Mutations in a nanobody designed against a Bacillaceae DUF1871 protein

A tryptophan on a helix marks the site addressed here on the DUF1871 domain-containing protein from Bacillaceae. Around it lie helical leucines, several polar side chains and a loop bearing proline and phenylalanine.

Target sequence: METKELNQQLVRILNEWDPFGCGYGEYDPEIADVIFAVHEIEDAHNLAIKIQSIYEHSFEELLSFEGCLLLAKTLLALKGQASCNL

Starting nanobody: EVQLVESGGGLVQAGGSLRLSCAASGFTGKILRMDWYRQAPGKQRVVVASILNSGSTSYSNSVKGRFTISRDNAKNTVYLQMNSLKPEDTAVYYCAALSTVGRLGGLVEYWGQGTQVTVSS

All structures and effects on binding are computed predictions, not measurements. Numbering is sequential along each chain rather than by an antibody scheme. Mutations are always in the binder, and three-letter names denote target residues unless assigned to the binder.

Mutant 1 changes leucine 52 to glycine in CDR2 and leucine 107 to methionine in CDR3. The first leucine touches Leu78, and the second sits against Trp17, Gly67, Leu70 and Leu71. The thing to know about this pair is that it greatly weakens the predicted interaction. No reliable pose emerges, perhaps because glycine removes a hydrophobic contact or methionine fits its patch poorly.

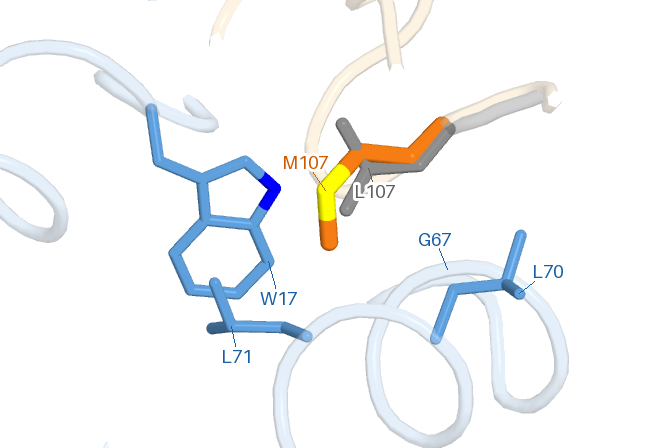
Leucine 107 to methionine is overlaid on the earlier pose, with the old side chain gray, the new one orange, and target Trp17, Gly67, Leu70 and Leu71 blue. In every panel, a dashed line is a polar contact in that particular model; the discussion ignores those that don't recur across predictions.

Mutant 2 changes serine 56 to threonine in CDR2 and glycine 105 to glutamine in CDR3. The serine touches Gln9, while the glycine backbone hydrogen-bonds to Trp17 and Pro19. The expected effect on affinity is strongly detrimental. The binder cannot be placed with confidence, possibly because such close backbone contact leaves little room for glutamine.

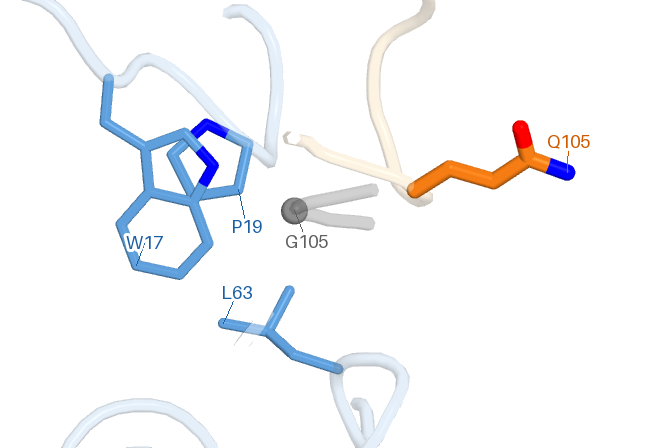
Glycine 105 to glutamine is shown with target Trp17, Pro19 and Leu63.

Mutant 3 changes leucine 52 to isoleucine, beside Leu78, and leucine 104 to tyrosine. The latter leucine, in CDR3, rests against Phe20, Glu61 and Leu63 and makes backbone hydrogen bonds with Pro19 and Ser64. According to the prediction, this variant binds far worse than the running best. Its pose is uncertain, and either tyrosine's bulk or isoleucine's different branching could be responsible.

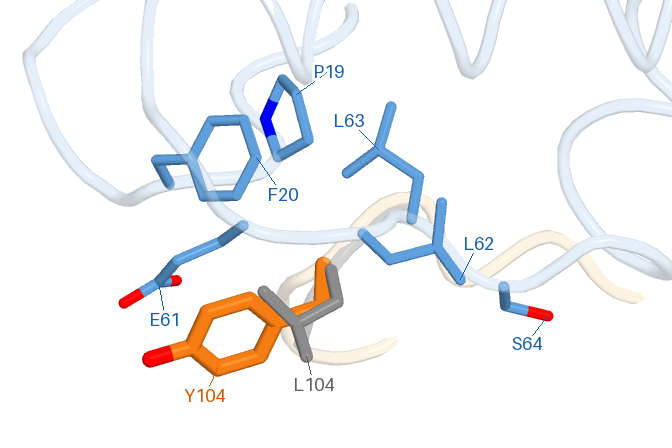
Leucine 104 to tyrosine is shown with target Phe20, Glu61 and Leu63.

Mutant 4 changes serine 56 to threonine, against Gln9, and valine 108 to glutamate, where CDR3 grazes Leu70. If both are applied, binding is predicted to go up, and this becomes the running best. Threonine hydrogen-bonds to Gln9, while glutamate stays marginal. The new bond may help, as may a polar residue at the rim. Threonine's acceptance here also points to glutamine as the problem in mutant 2.

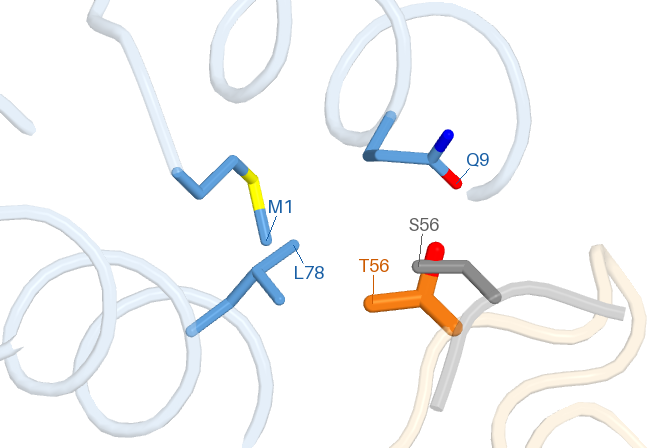
Serine 56 to threonine is shown with target Gln9 and Leu78.

Mutant 5 changes serine 54 to threonine and leucine 104 to alanine. This CDR2 serine hydrogen-bonds to Gln9 and touches Arg12, and the leucine covers Phe20, Glu61 and Leu63. The pair greatly weakens the modelled interaction. Threonine keeps serine's contacts, but alanine retains only the backbone bonds, suggesting that the lost packing matters. The binder's Lys30 also leaves Glu16, and its Ser58 loses a hydrogen bond to Gln81.

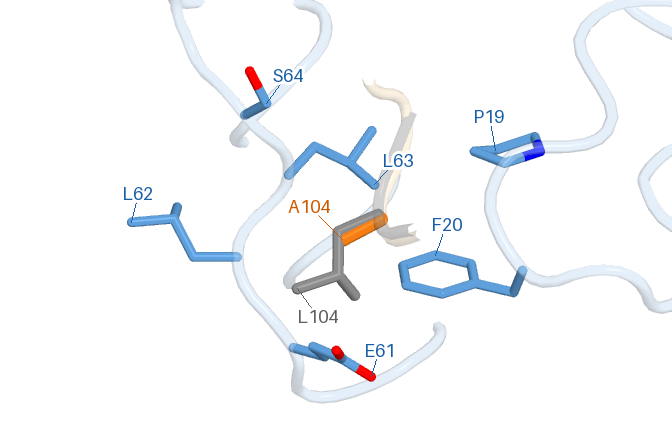
Leucine 104 to alanine is shown with target Pro19, Phe20, Leu63 and Ser64.

Mutant 6 changes leucine 104 to lysine and glycine 105 to methionine, replacing both residues that bond to the Pro19 backbone. The computed effect on affinity is severely detrimental. No dependable pose results, and a charge beside Phe20 or crowding near Trp17 could be the cause.

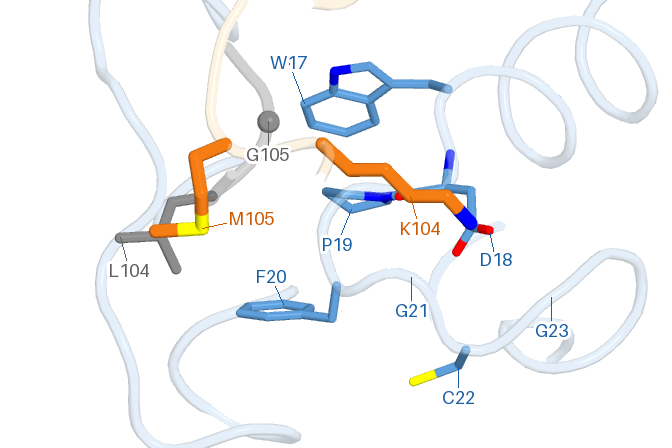
Leucine 104 to lysine and glycine 105 to methionine are overlaid on the earlier pose near target Trp17, Pro19 and Phe20.

Mutant 7 changes lysine 30 to asparagine in CDR1 and leucine 98 to isoleucine in CDR3. The originals touch Glu16 and Leu70, respectively. The variant is predicted to bind worse than the running best. Asparagine hydrogen-bonds to the Glu16 backbone and isoleucine still meets Leu70. The binder's Leu52 gains contact with Gln9, but its Arg33 loses a hydrogen bond to Thr74. That loss, or removing a positive charge near Glu16, may explain the decline.

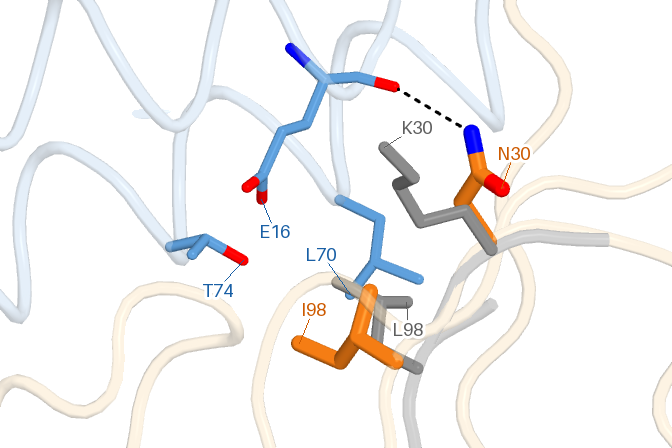
Lysine 30 to asparagine and leucine 98 to isoleucine are shown with target Glu16, Leu70 and Thr74.

Mutant 8 changes leucine 32 to valine in CDR1 and arginine 103 to leucine in CDR3. The original leucine nestles against Ile13, Glu16 and Trp17, whereas the arginine only brushes Pro19. With both applied, predicted binding falls sharply. The pose is unresolved, though valine may be too short to reach across the helix.

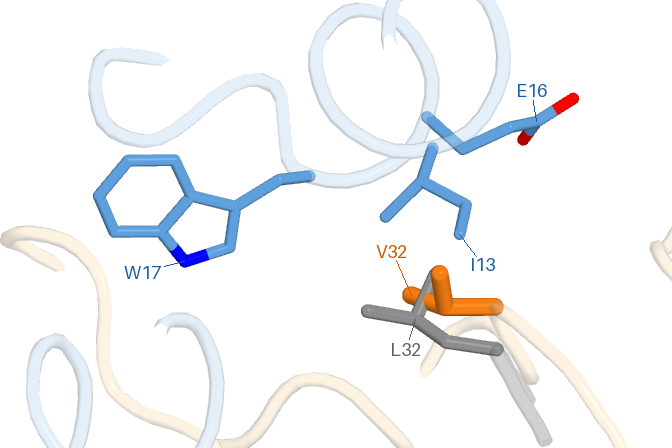
Leucine 32 to valine is shown with target Ile13, Glu16 and Trp17.

Mutant 9 changes leucine 32 to tyrosine, on that same patch, and arginine 33 to threonine, where CDR1 hydrogen-bonds to Thr74. Together they greatly weaken the predicted interaction. No convincing complex forms, perhaps because tyrosine crowds Trp17 or threonine falls short of Thr74.

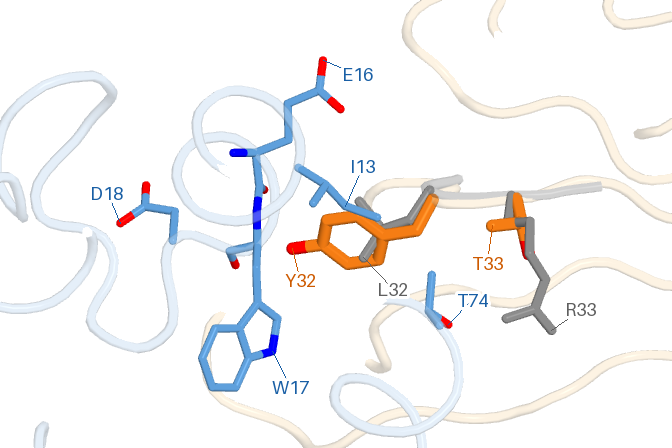
Leucine 32 to tyrosine and arginine 33 to threonine are overlaid on the earlier pose near target Ile13, Trp17 and Thr74.

Mutant 10 changes leucine 104 to histidine, against Phe20 and Leu63, and glutamate 108 to leucine, at the edge of Leu70. The expected effect on affinity is strongly detrimental. Placement is unreliable, and histidine may be too polar for this patch, although the second mutation could contribute.

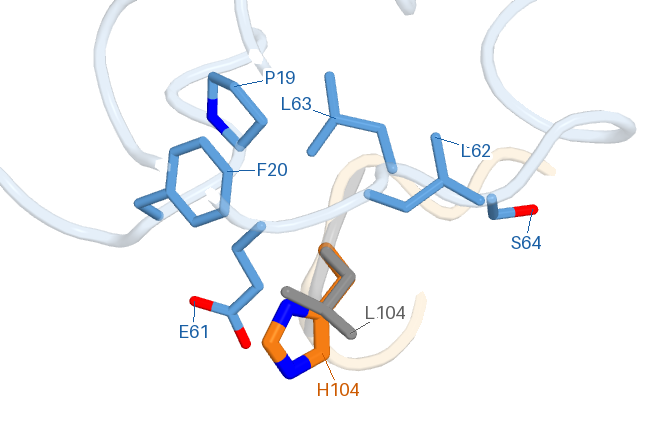
Leucine 104 to histidine is shown with target Phe20, Glu61 and Leu63.

Mutant 11 changes serine 54 to threonine, beside Gln9 and Arg12, and leucine 104 to isoleucine, beside Phe20 and Leu63. According to the prediction, it binds far worse than the running best. There is no trustworthy pose. Since threonine preserves its contacts in mutant 5, the likelier explanation is that leucine's shape matters as well as its hydrophobicity.

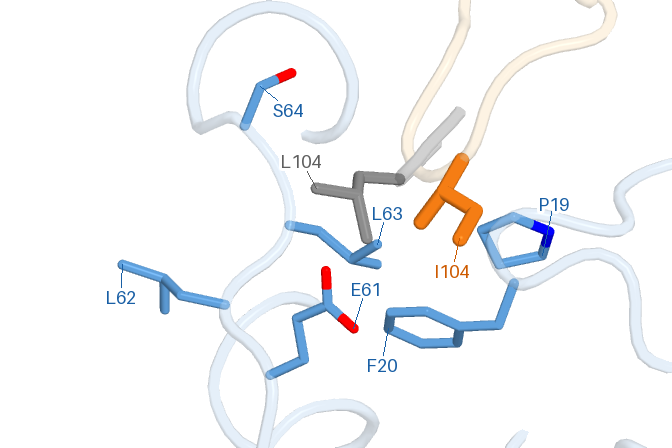
Leucine 104 to isoleucine is shown with target Phe20, Glu61 and Leu63.

Mutant 12 changes threonine 100 to leucine and leucine 107 to tyrosine. Both original CDR3 residues touch Trp17, and the leucine also meets Gly67, Leu70 and Leu71. If these are applied, binding is expected to drop steeply. The binder finds no clear position, suggesting limited room around the tryptophan.

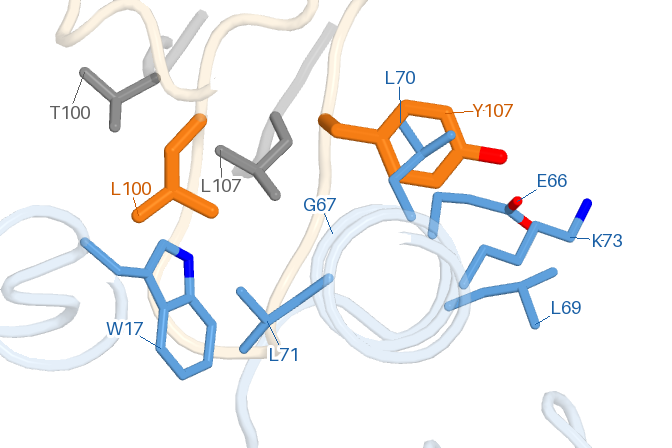
Threonine 100 to leucine and leucine 107 to tyrosine are overlaid on the earlier pose near target Trp17, Gly67, Leu70 and Leu71.

Mutant 13 changes threonine 100 to tryptophan, against Trp17, and glutamate 109 to phenylalanine, where CDR3 skims Leu70. These mutations greatly weaken the computed interaction. The contacts cannot be reliably assigned, but either large ring might disturb the loop.

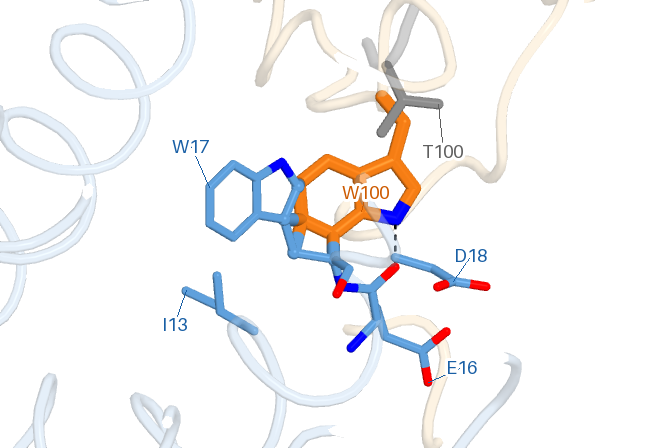
Threonine 100 to tryptophan is shown with target Ile13, Glu16 and Trp17.

Mutant 14 changes arginine 33 to isoleucine and tyrosine 59 to isoleucine. The arginine hydrogen-bonds to Thr74, and the CDR2 tyrosine has no consistent target contact. The predicted effect on affinity is beneficial, and both are carried forward. The binder's Ile33 lies against Ile13, Thr74 and Leu78, while its Ile59 grazes Gln81. Elsewhere, binder Lys30 gains a salt bridge to Glu16 as binder Asn53 lets go of it, binder Leu52 shifts from Leu78 to Gln9, and the backbone of binder Thr57 bonds to Gln9. Isoleucine plausibly suits the largely nonpolar patch better than arginine, though neither mutation is tested alone.

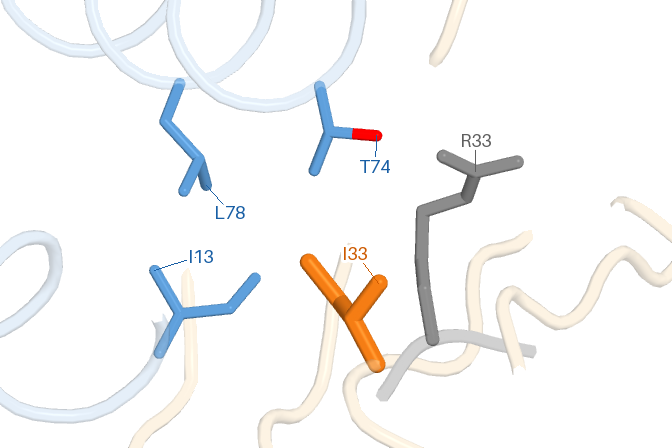
Arginine 33 to isoleucine is shown with target Ile13, Thr74 and Leu78.

Mutant 15 changes leucine 98 to phenylalanine, against Leu70 and Thr74, and leucine 107 to aspartate, against Trp17, Gly67, Leu70 and Leu71. The variant is predicted to bind far worse than the running best. No credible pose remains. Burying aspartate among hydrophobic residues is probably costly, and phenylalanine may add crowding.

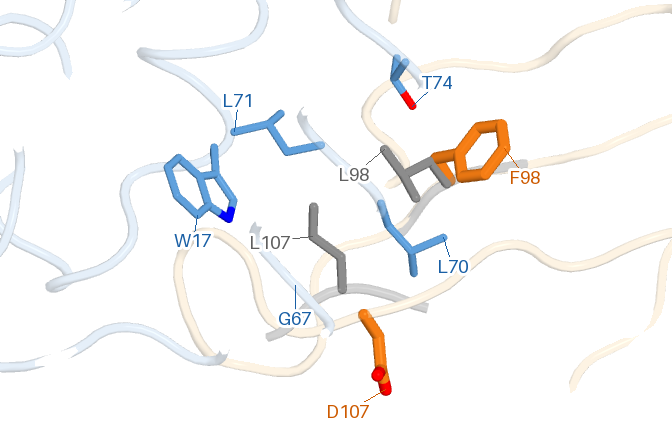
Leucine 98 to phenylalanine and leucine 107 to aspartate are overlaid on the earlier pose near target Trp17, Leu70, Leu71 and Thr74.

Mutant 16 changes threonine 56 to serine and glutamate 109 to lysine. In the running best, the threonine touches Gln9 without its earlier hydrogen bond, and the glutamate rests on Leu70. With both applied, predicted binding goes up, giving a new running best. Serine both touches and hydrogen-bonds to Gln9, while lysine scarcely reaches Leu70. Taken with mutant 4, this suggests that the bond matters more than which residue supplies it. The contacts do not explain any contribution from the charge reversal.

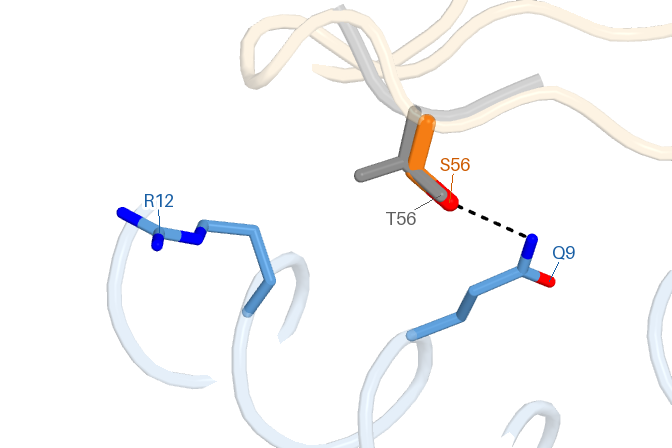
Threonine 56 to serine is shown with target Gln9 and Arg12.

Mutant 17 changes isoleucine 59 to valine, at the fringe of Gln81, and glycine 105 to alanine, where the backbone bonds to Trp17 and Pro19. This pair greatly weakens the predicted interaction. Valine remains peripheral, but alanine loses those bonds and touches Leu63 instead. The binder's Leu104 parts from Leu63, its Leu107 parts from Leu70, and its Ser56 loses the Gln9 bond. Even one added methyl group seems enough to displace the loop.

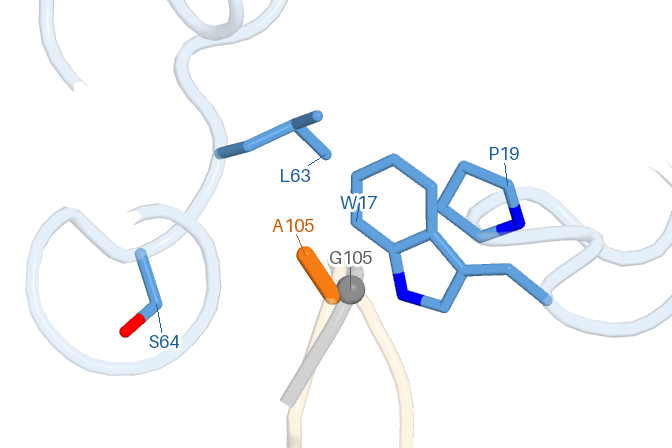
Glycine 105 to alanine is shown with target Trp17, Pro19, Leu63 and Ser64.

The overall best is mutant 16, which has a confident modelled interface and is predicted to bind far better than the start. It carries arginine 33 to isoleucine, tyrosine 59 to isoleucine, valine 108 to glutamate and glutamate 109 to lysine, with position 56 restored to serine.

Final sequence: EVQLVESGGGLVQAGGSLRLSCAASGFTGKILIMDWYRQAPGKQRVVVASILNSGSTSISNSVKGRFTISRDNAKNTVYLQMNSLKPEDTAVYYCAALSTVGRLGGLEKYWGQGTQVTVSS

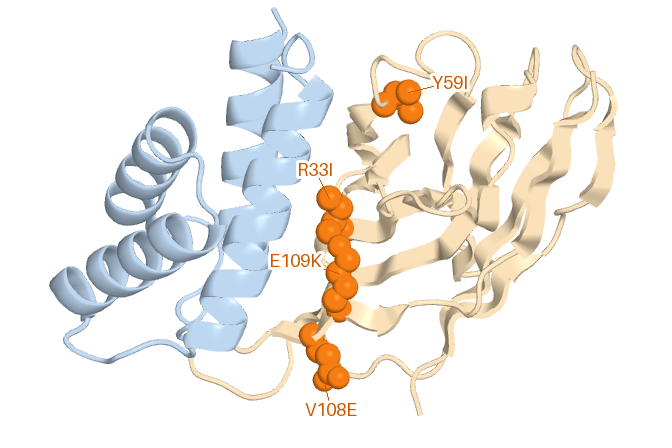
The final complex shows the target in pale blue and the binder in pale orange, with side chains that differ from the start as orange spheres.

The predictions favor a binder with leucines at 32 and 107 against the target's Trp17, leucine at 104 against Phe20 and Leu63, and glycine at 105 for backbone bonding to Trp17 and Pro19. They also favor aliphatic side chains at binder positions 33, 52 and 98, lysine at 30 near Glu16, and a small hydroxyl residue at 56 for Gln9. Peripheral positions 108 and 109 accept charge. Because the mutations come in pairs, these individual preferences are inferred. On that basis, the changes to avoid are any side chain at 105, replacement of leucine at 104, resizing at 32, added bulk at 100, and bulk or charge at 107.